Mutating a minibinder against a thioredoxin family protein

The target was a thioredoxin family protein from a Chloroflexota bacterium.

Target sequence: MEQHMIELQILSTPDCPPCEIAMRIAQKLQGEFPDLSIEKIDMIEHPEVSVQYRIFSAPGVVINGKLEFVGAPKEKQLREKLRQIVTSAGA

Starting binder: SKEEYEKLRKEALEIAKETIKEKKKEGYKLSKRKIRLPSKGPTYIFRLKNSKSKGDDDTTEIILIPNENGEIDEEEIEDLLEEIIFNQ

All structures and outcomes here came from computation, and none was measured experimentally.

The first mutant combined Glu11Leu, in the binder's first helix, with Thr60Ile, in its third strand. Glu11 had no lasting contact, while Thr60 lay against target Ser57. Predicted binding improved greatly, and this became the running best. The binder shifted, Ile60 reached target Val70 and Gly71 as well, and Leu11 grazed target Arg54. Added hydrophobic packing probably helped, though neither mutation was tested alone.

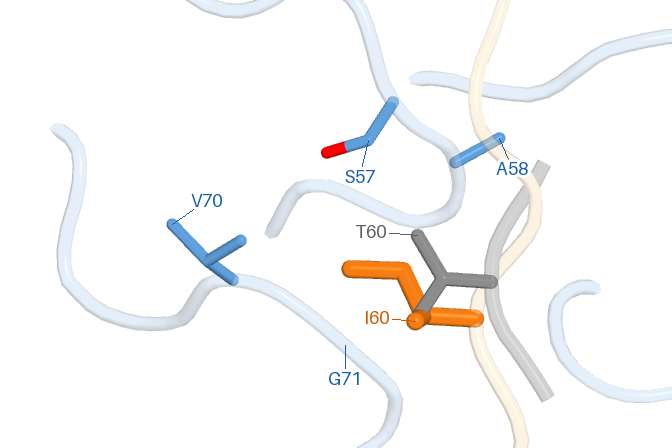
Thr60Ile beside target Ser57, Val70 and Gly71, with the old side chain gray, the new one orange and target residues blue. Only one of the repeated predictions is pictured each time, with dashes for its possible hydrogen bonds; only those that persist from model to model count as bonds in the text.

Lys40Tyr replaced a loop lysine that made a salt bridge and a hydrogen bond with target Glu45. The mutant scored far below the running best. Tyr40 settled against target Ile44, which apparently could not compensate for the lost charge pair.

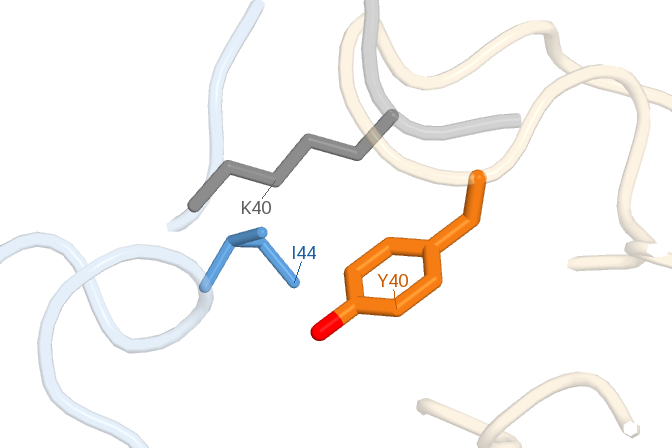
Lys40Tyr near target Ile44, with the old binder laid onto the new pose.

Ala12Val enlarged a helix residue resting on target Phe56. The modelled interaction became much weaker. No reliable placement emerged, perhaps because there was room for little more than a methyl group.

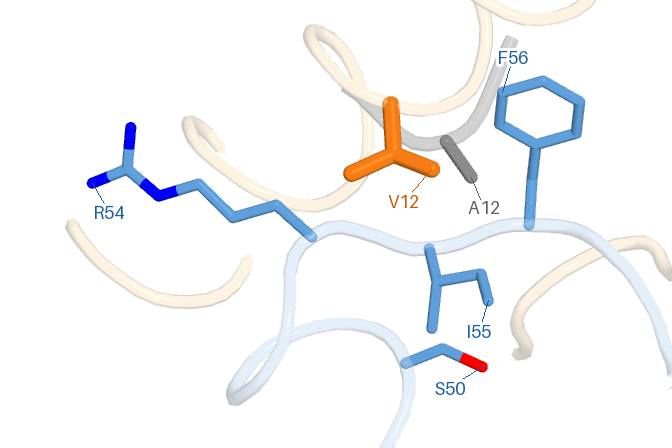
Ala12Val with target Arg54, Ile55 and Phe56.

Ala12Tyr and Lys40Arg together changed the residues facing target Phe56 and Glu45. Predicted binding fell sharply. The complex was uncertain, but since arginine kept the positive charge, crowding at position 12 seemed the likelier cause.

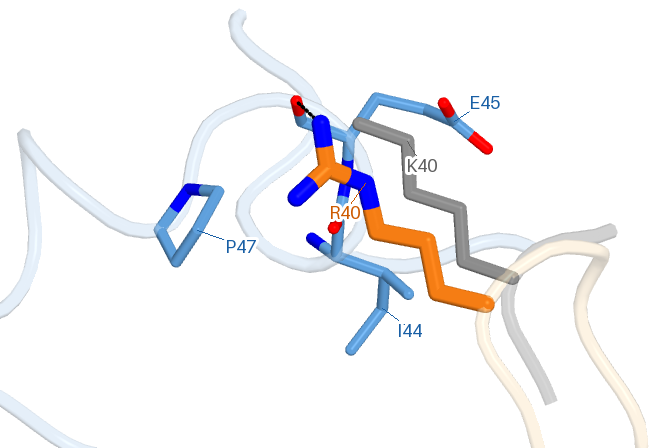
Lys40Arg with target Ile44, Glu45 and Pro47.

The next mutant carried Asp57Phe, Ile60Tyr and Ile63Pro. Loop residue Asp57 had touched target Ile21, Ile60 had covered the target's Val70 patch, and Ile63, in the third strand, had paired its backbone with target Phe56. It scored far below the running best, without a dependable pose. Proline lacks an amide hydrogen and may have disrupted the pairing, although either new aromatic ring could also have interfered.

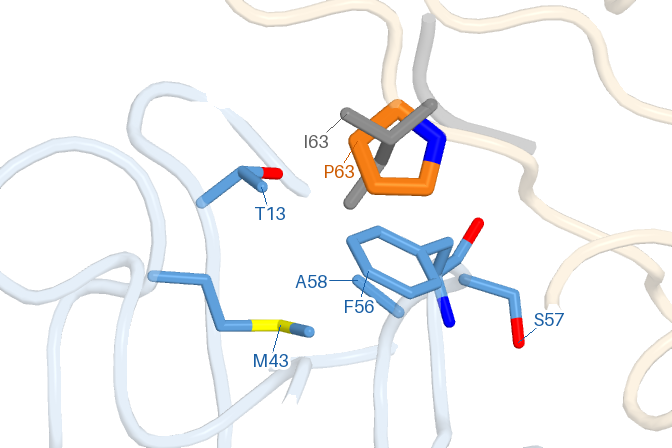
Ile63Pro laid onto the earlier pose, near target Met43, Phe56 and Ser57.

Leu8Lys, Lys40Glu and Ile65Ala altered a helix contact with target Val51 and loop contacts with target Glu45 and Phe56. This mutant was expected to be a weaker binder. Ala65 still touched Phe56, but Lys8 only brushed Val51, and Glu40 lost Glu45, plausibly through repulsion between like charges.

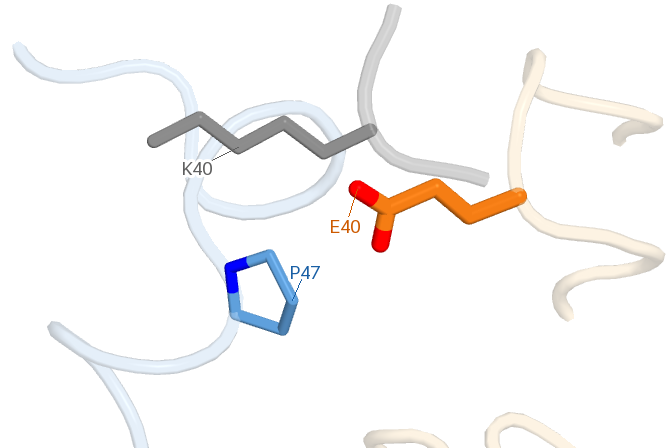
Lys40Glu near target Pro47, with the old binder laid onto the new pose.

Leu11Asp, Arg36Trp and Ile65Met came next. Leu11 had grazed target Arg54, Ile65 had touched target Phe56, and loop residue Arg36 had hydrogen-bonded to target Thr13, Pro14 and Asp15. Predicted binding was greatly reduced. With no trustworthy pose, loss of the arginine's bonds was only one possible explanation.

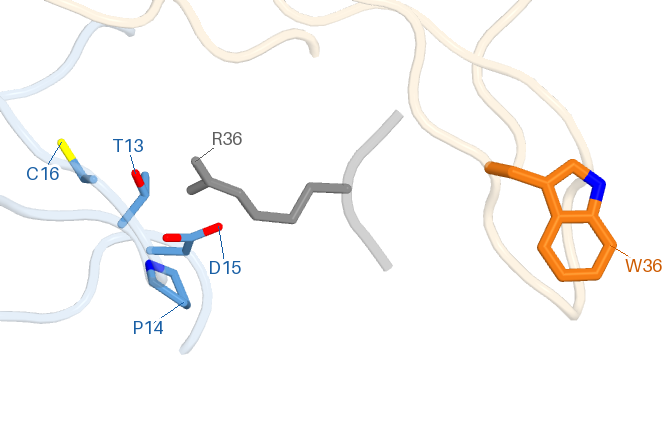
Arg36Trp laid onto the earlier pose, beside target Thr13, Pro14 and Asp15.

Lys23His was paired with Glu61Asp. Helix residue Lys23 had hydrogen-bonded to the backbone of target Val70, while strand residue Glu61 had touched target Cys16 and paired with target Ala58. Predicted binding was essentially unchanged, and neither mutation was kept. His23 scarcely reached Val70, but Asp61 retained the backbone pairing and bonded to target Thr13, so gains may have offset losses.

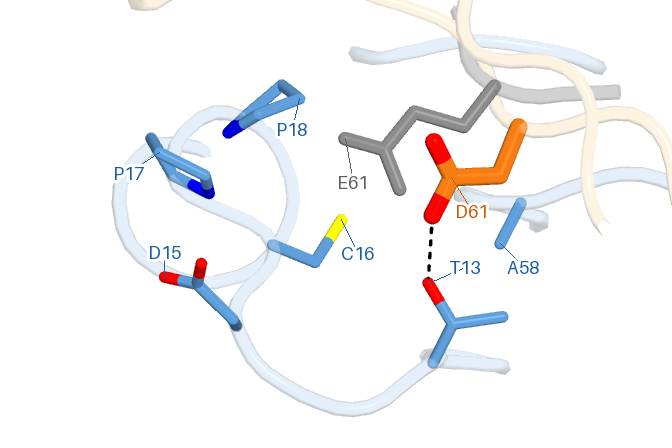
Glu61Asp with target Thr13, Cys16 and Ala58.

Ile63His changed the strand side chain nestled against target Met43, Phe56 and Ser57. The modelled interaction weakened greatly, and the binder could not be placed with confidence. A polar ring probably suited this largely hydrophobic patch poorly.

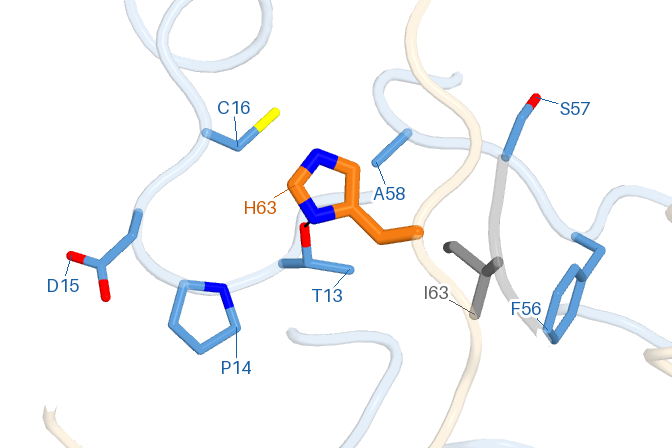
Ile63His with target Thr13, Phe56 and Ser57.

Ile15Val trimmed a helix residue lying against target Arg54 and Phe56. It scored above the running best and was carried forward. Val15 kept both contacts and added target Ile55, while binder Leu11 reached Phe56 and binder Glu18 formed a salt bridge with Arg54. The smaller side chain may have let the helix sit closer.

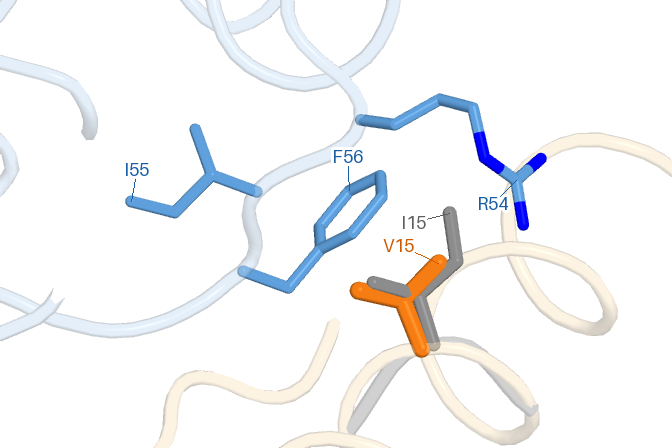
Ile15Val with target Arg54, Ile55 and Phe56.

Asp58Met replaced a third-strand residue that had no persistent contact by then. Predicted binding stayed about the same, so the running best stood. Met58 merely skimmed target Lys74, apparently adding little.

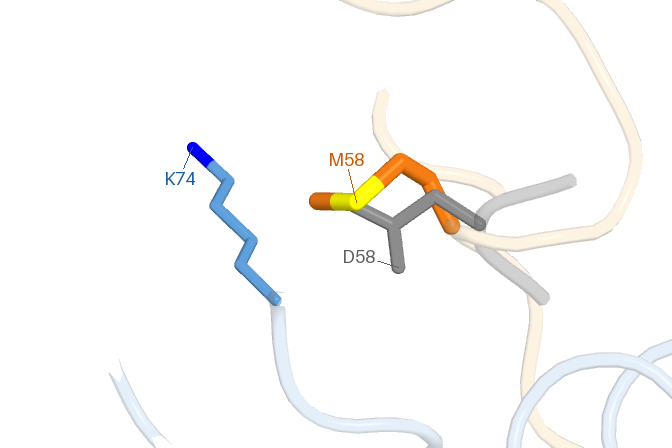
Asp58Met beside target Lys74.

Thr19Ile changed a helix residue lightly touching target Ser57 and Val70. The mutant was expected to be a much weaker binder. Ile19 made the same faint contacts, and binder Lys23 lost its packing against Val70, but these changes hardly explained so large a drop.

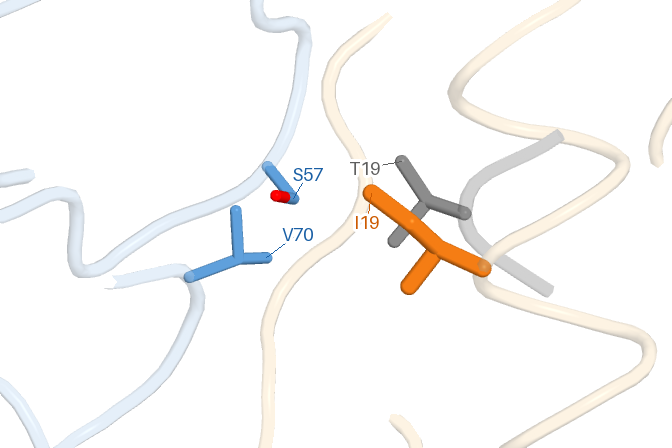
Thr19Ile with target Ser57 and Val70.

Leu8Asn, Lys23Trp and Glu61Ile were tried together. On the target, their predecessors had contacted Phe56, Val70, and Thr13, Cys16 and Ala58, respectively. Predicted binding was reduced. Asn8 bonded to target Arg54 and Trp23 spanned Phe56 and Val70, but the hydrogen bonds to Val70 and Thr13 disappeared. Binder Leu11 and Ala12 also left Phe56, suggesting a less favorably seated helix.

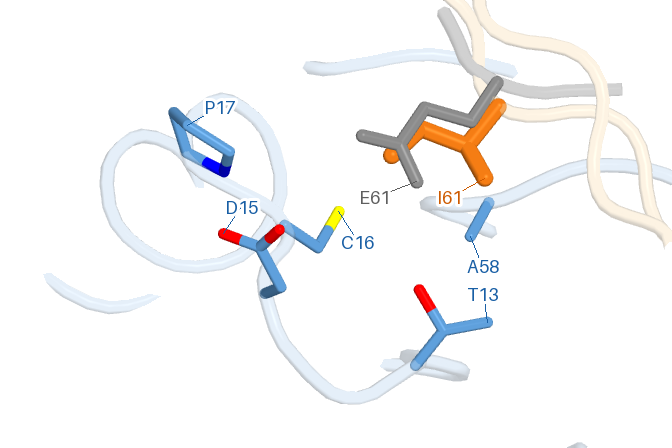
Glu61Ile with target Thr13, Cys16 and Ala58.

Another mutant combined Lys23Glu, Arg47Tyr and Ile63Met. Lys23 had bonded to target Val70, Arg47 in the second strand had grazed target Pro17, and Ile63 had packed around target Met43 and Phe56. It scored far below the running best and gave no convincing complex. Glutamate could not donate lysine's hydrogen bond, and methionine may have fitted poorly, but the causes could not be separated.

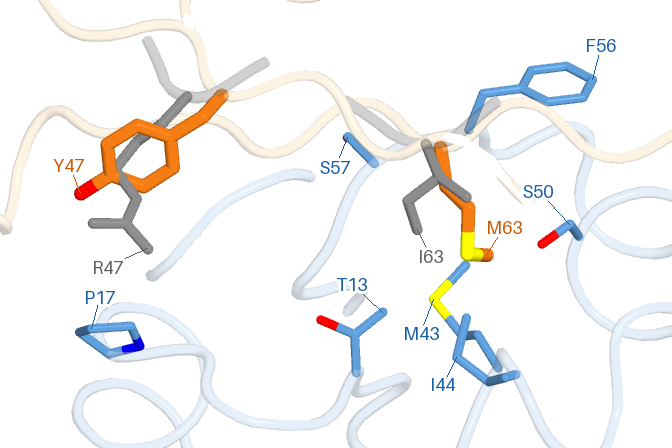
Ile63Met and Arg47Tyr with target Pro17, Met43 and Phe56.

Ala16Ser and Lys21Arg, both in the first helix, were combined with Asp58Met. None of the old residues had touched the target consistently. The modelled interaction grew stronger, and all three were kept. Ser16 brushed target Phe56, Met58 brushed target Lys74, Arg21 made no lasting contact, and binder Thr59 gained target Pro18. Since Asp58Met alone had been neutral, the helix mutations or the combination presumably mattered.

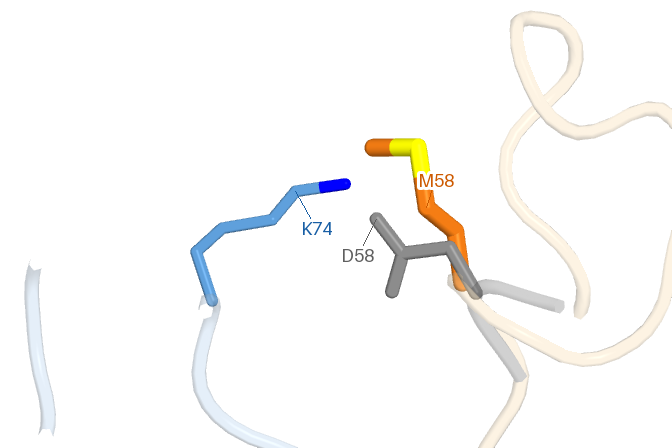
Asp58Met in the triple mutant, beside target Lys74.

Leu11Tyr replaced a helix residue that now lay against target Val51 and Phe56. Predicted binding improved, making this the running best. Tyr11 stayed on Phe56 and hydrogen-bonded to target Arg54, so a ring with a polar tip seemed to suit both neighbors. Elsewhere, binder Arg36 bonded to target Thr13 and Pro14, while binder Glu61 released target Thr13 and Cys16.

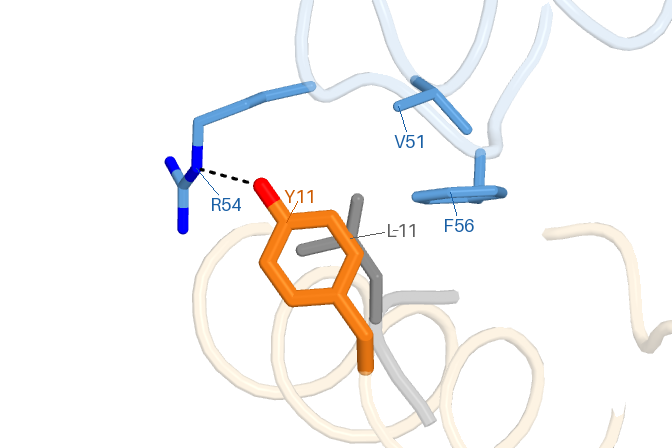
Leu11Tyr with target Val51, Arg54 and Phe56.

That mutant was the best overall and was expected to be a much stronger binder than the start. It carried Glu11Tyr, Ile15Val, Ala16Ser, Lys21Arg, Asp58Met and Thr60Ile.

Final binder: SKEEYEKLRKYALEVSKETIREKKKEGYKLSKRKIRLPSKGPTYIFRLKNSKSKGDDMTIEIILIPNENGEIDEEEIEDLLEEIIFNQ

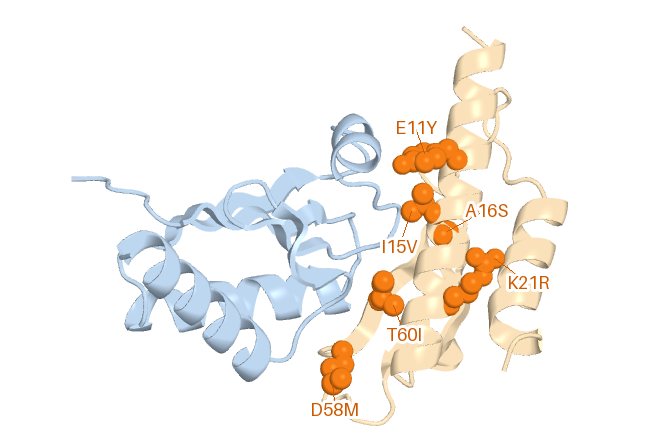
The final complex, with the target pale blue, the binder pale orange and side chains that differ from the start as orange spheres.

The predictions favored a binder that surrounded target Phe56 with Leu8, Tyr11, Ala12, Val15, Ile63 and Ile65. Fit seemed to matter more than bulk, with alanine preferred at 12, valine at 15 and isoleucine at 63. They also favored a strand pairing its backbone with target Phe56, Ala58 and Ala72, while hydrophobic Ile60 covered target Val70 and Gly71. Polar support came from binder Tyr11 and Glu18 at target Arg54, Lys23 at target Val70, Arg36 at target Thr13, and Asp57 at target Lys74.

Single mutations argued against enlarging position 12, or placing isoleucine at 19, histidine at 63 or tyrosine at 40, although Lys40 had no steady contact in the final model. Proline in the pairing strand, polar residues at 8 and acids at 23 or 40 also looked worth avoiding, but that evidence came only from combined mutations.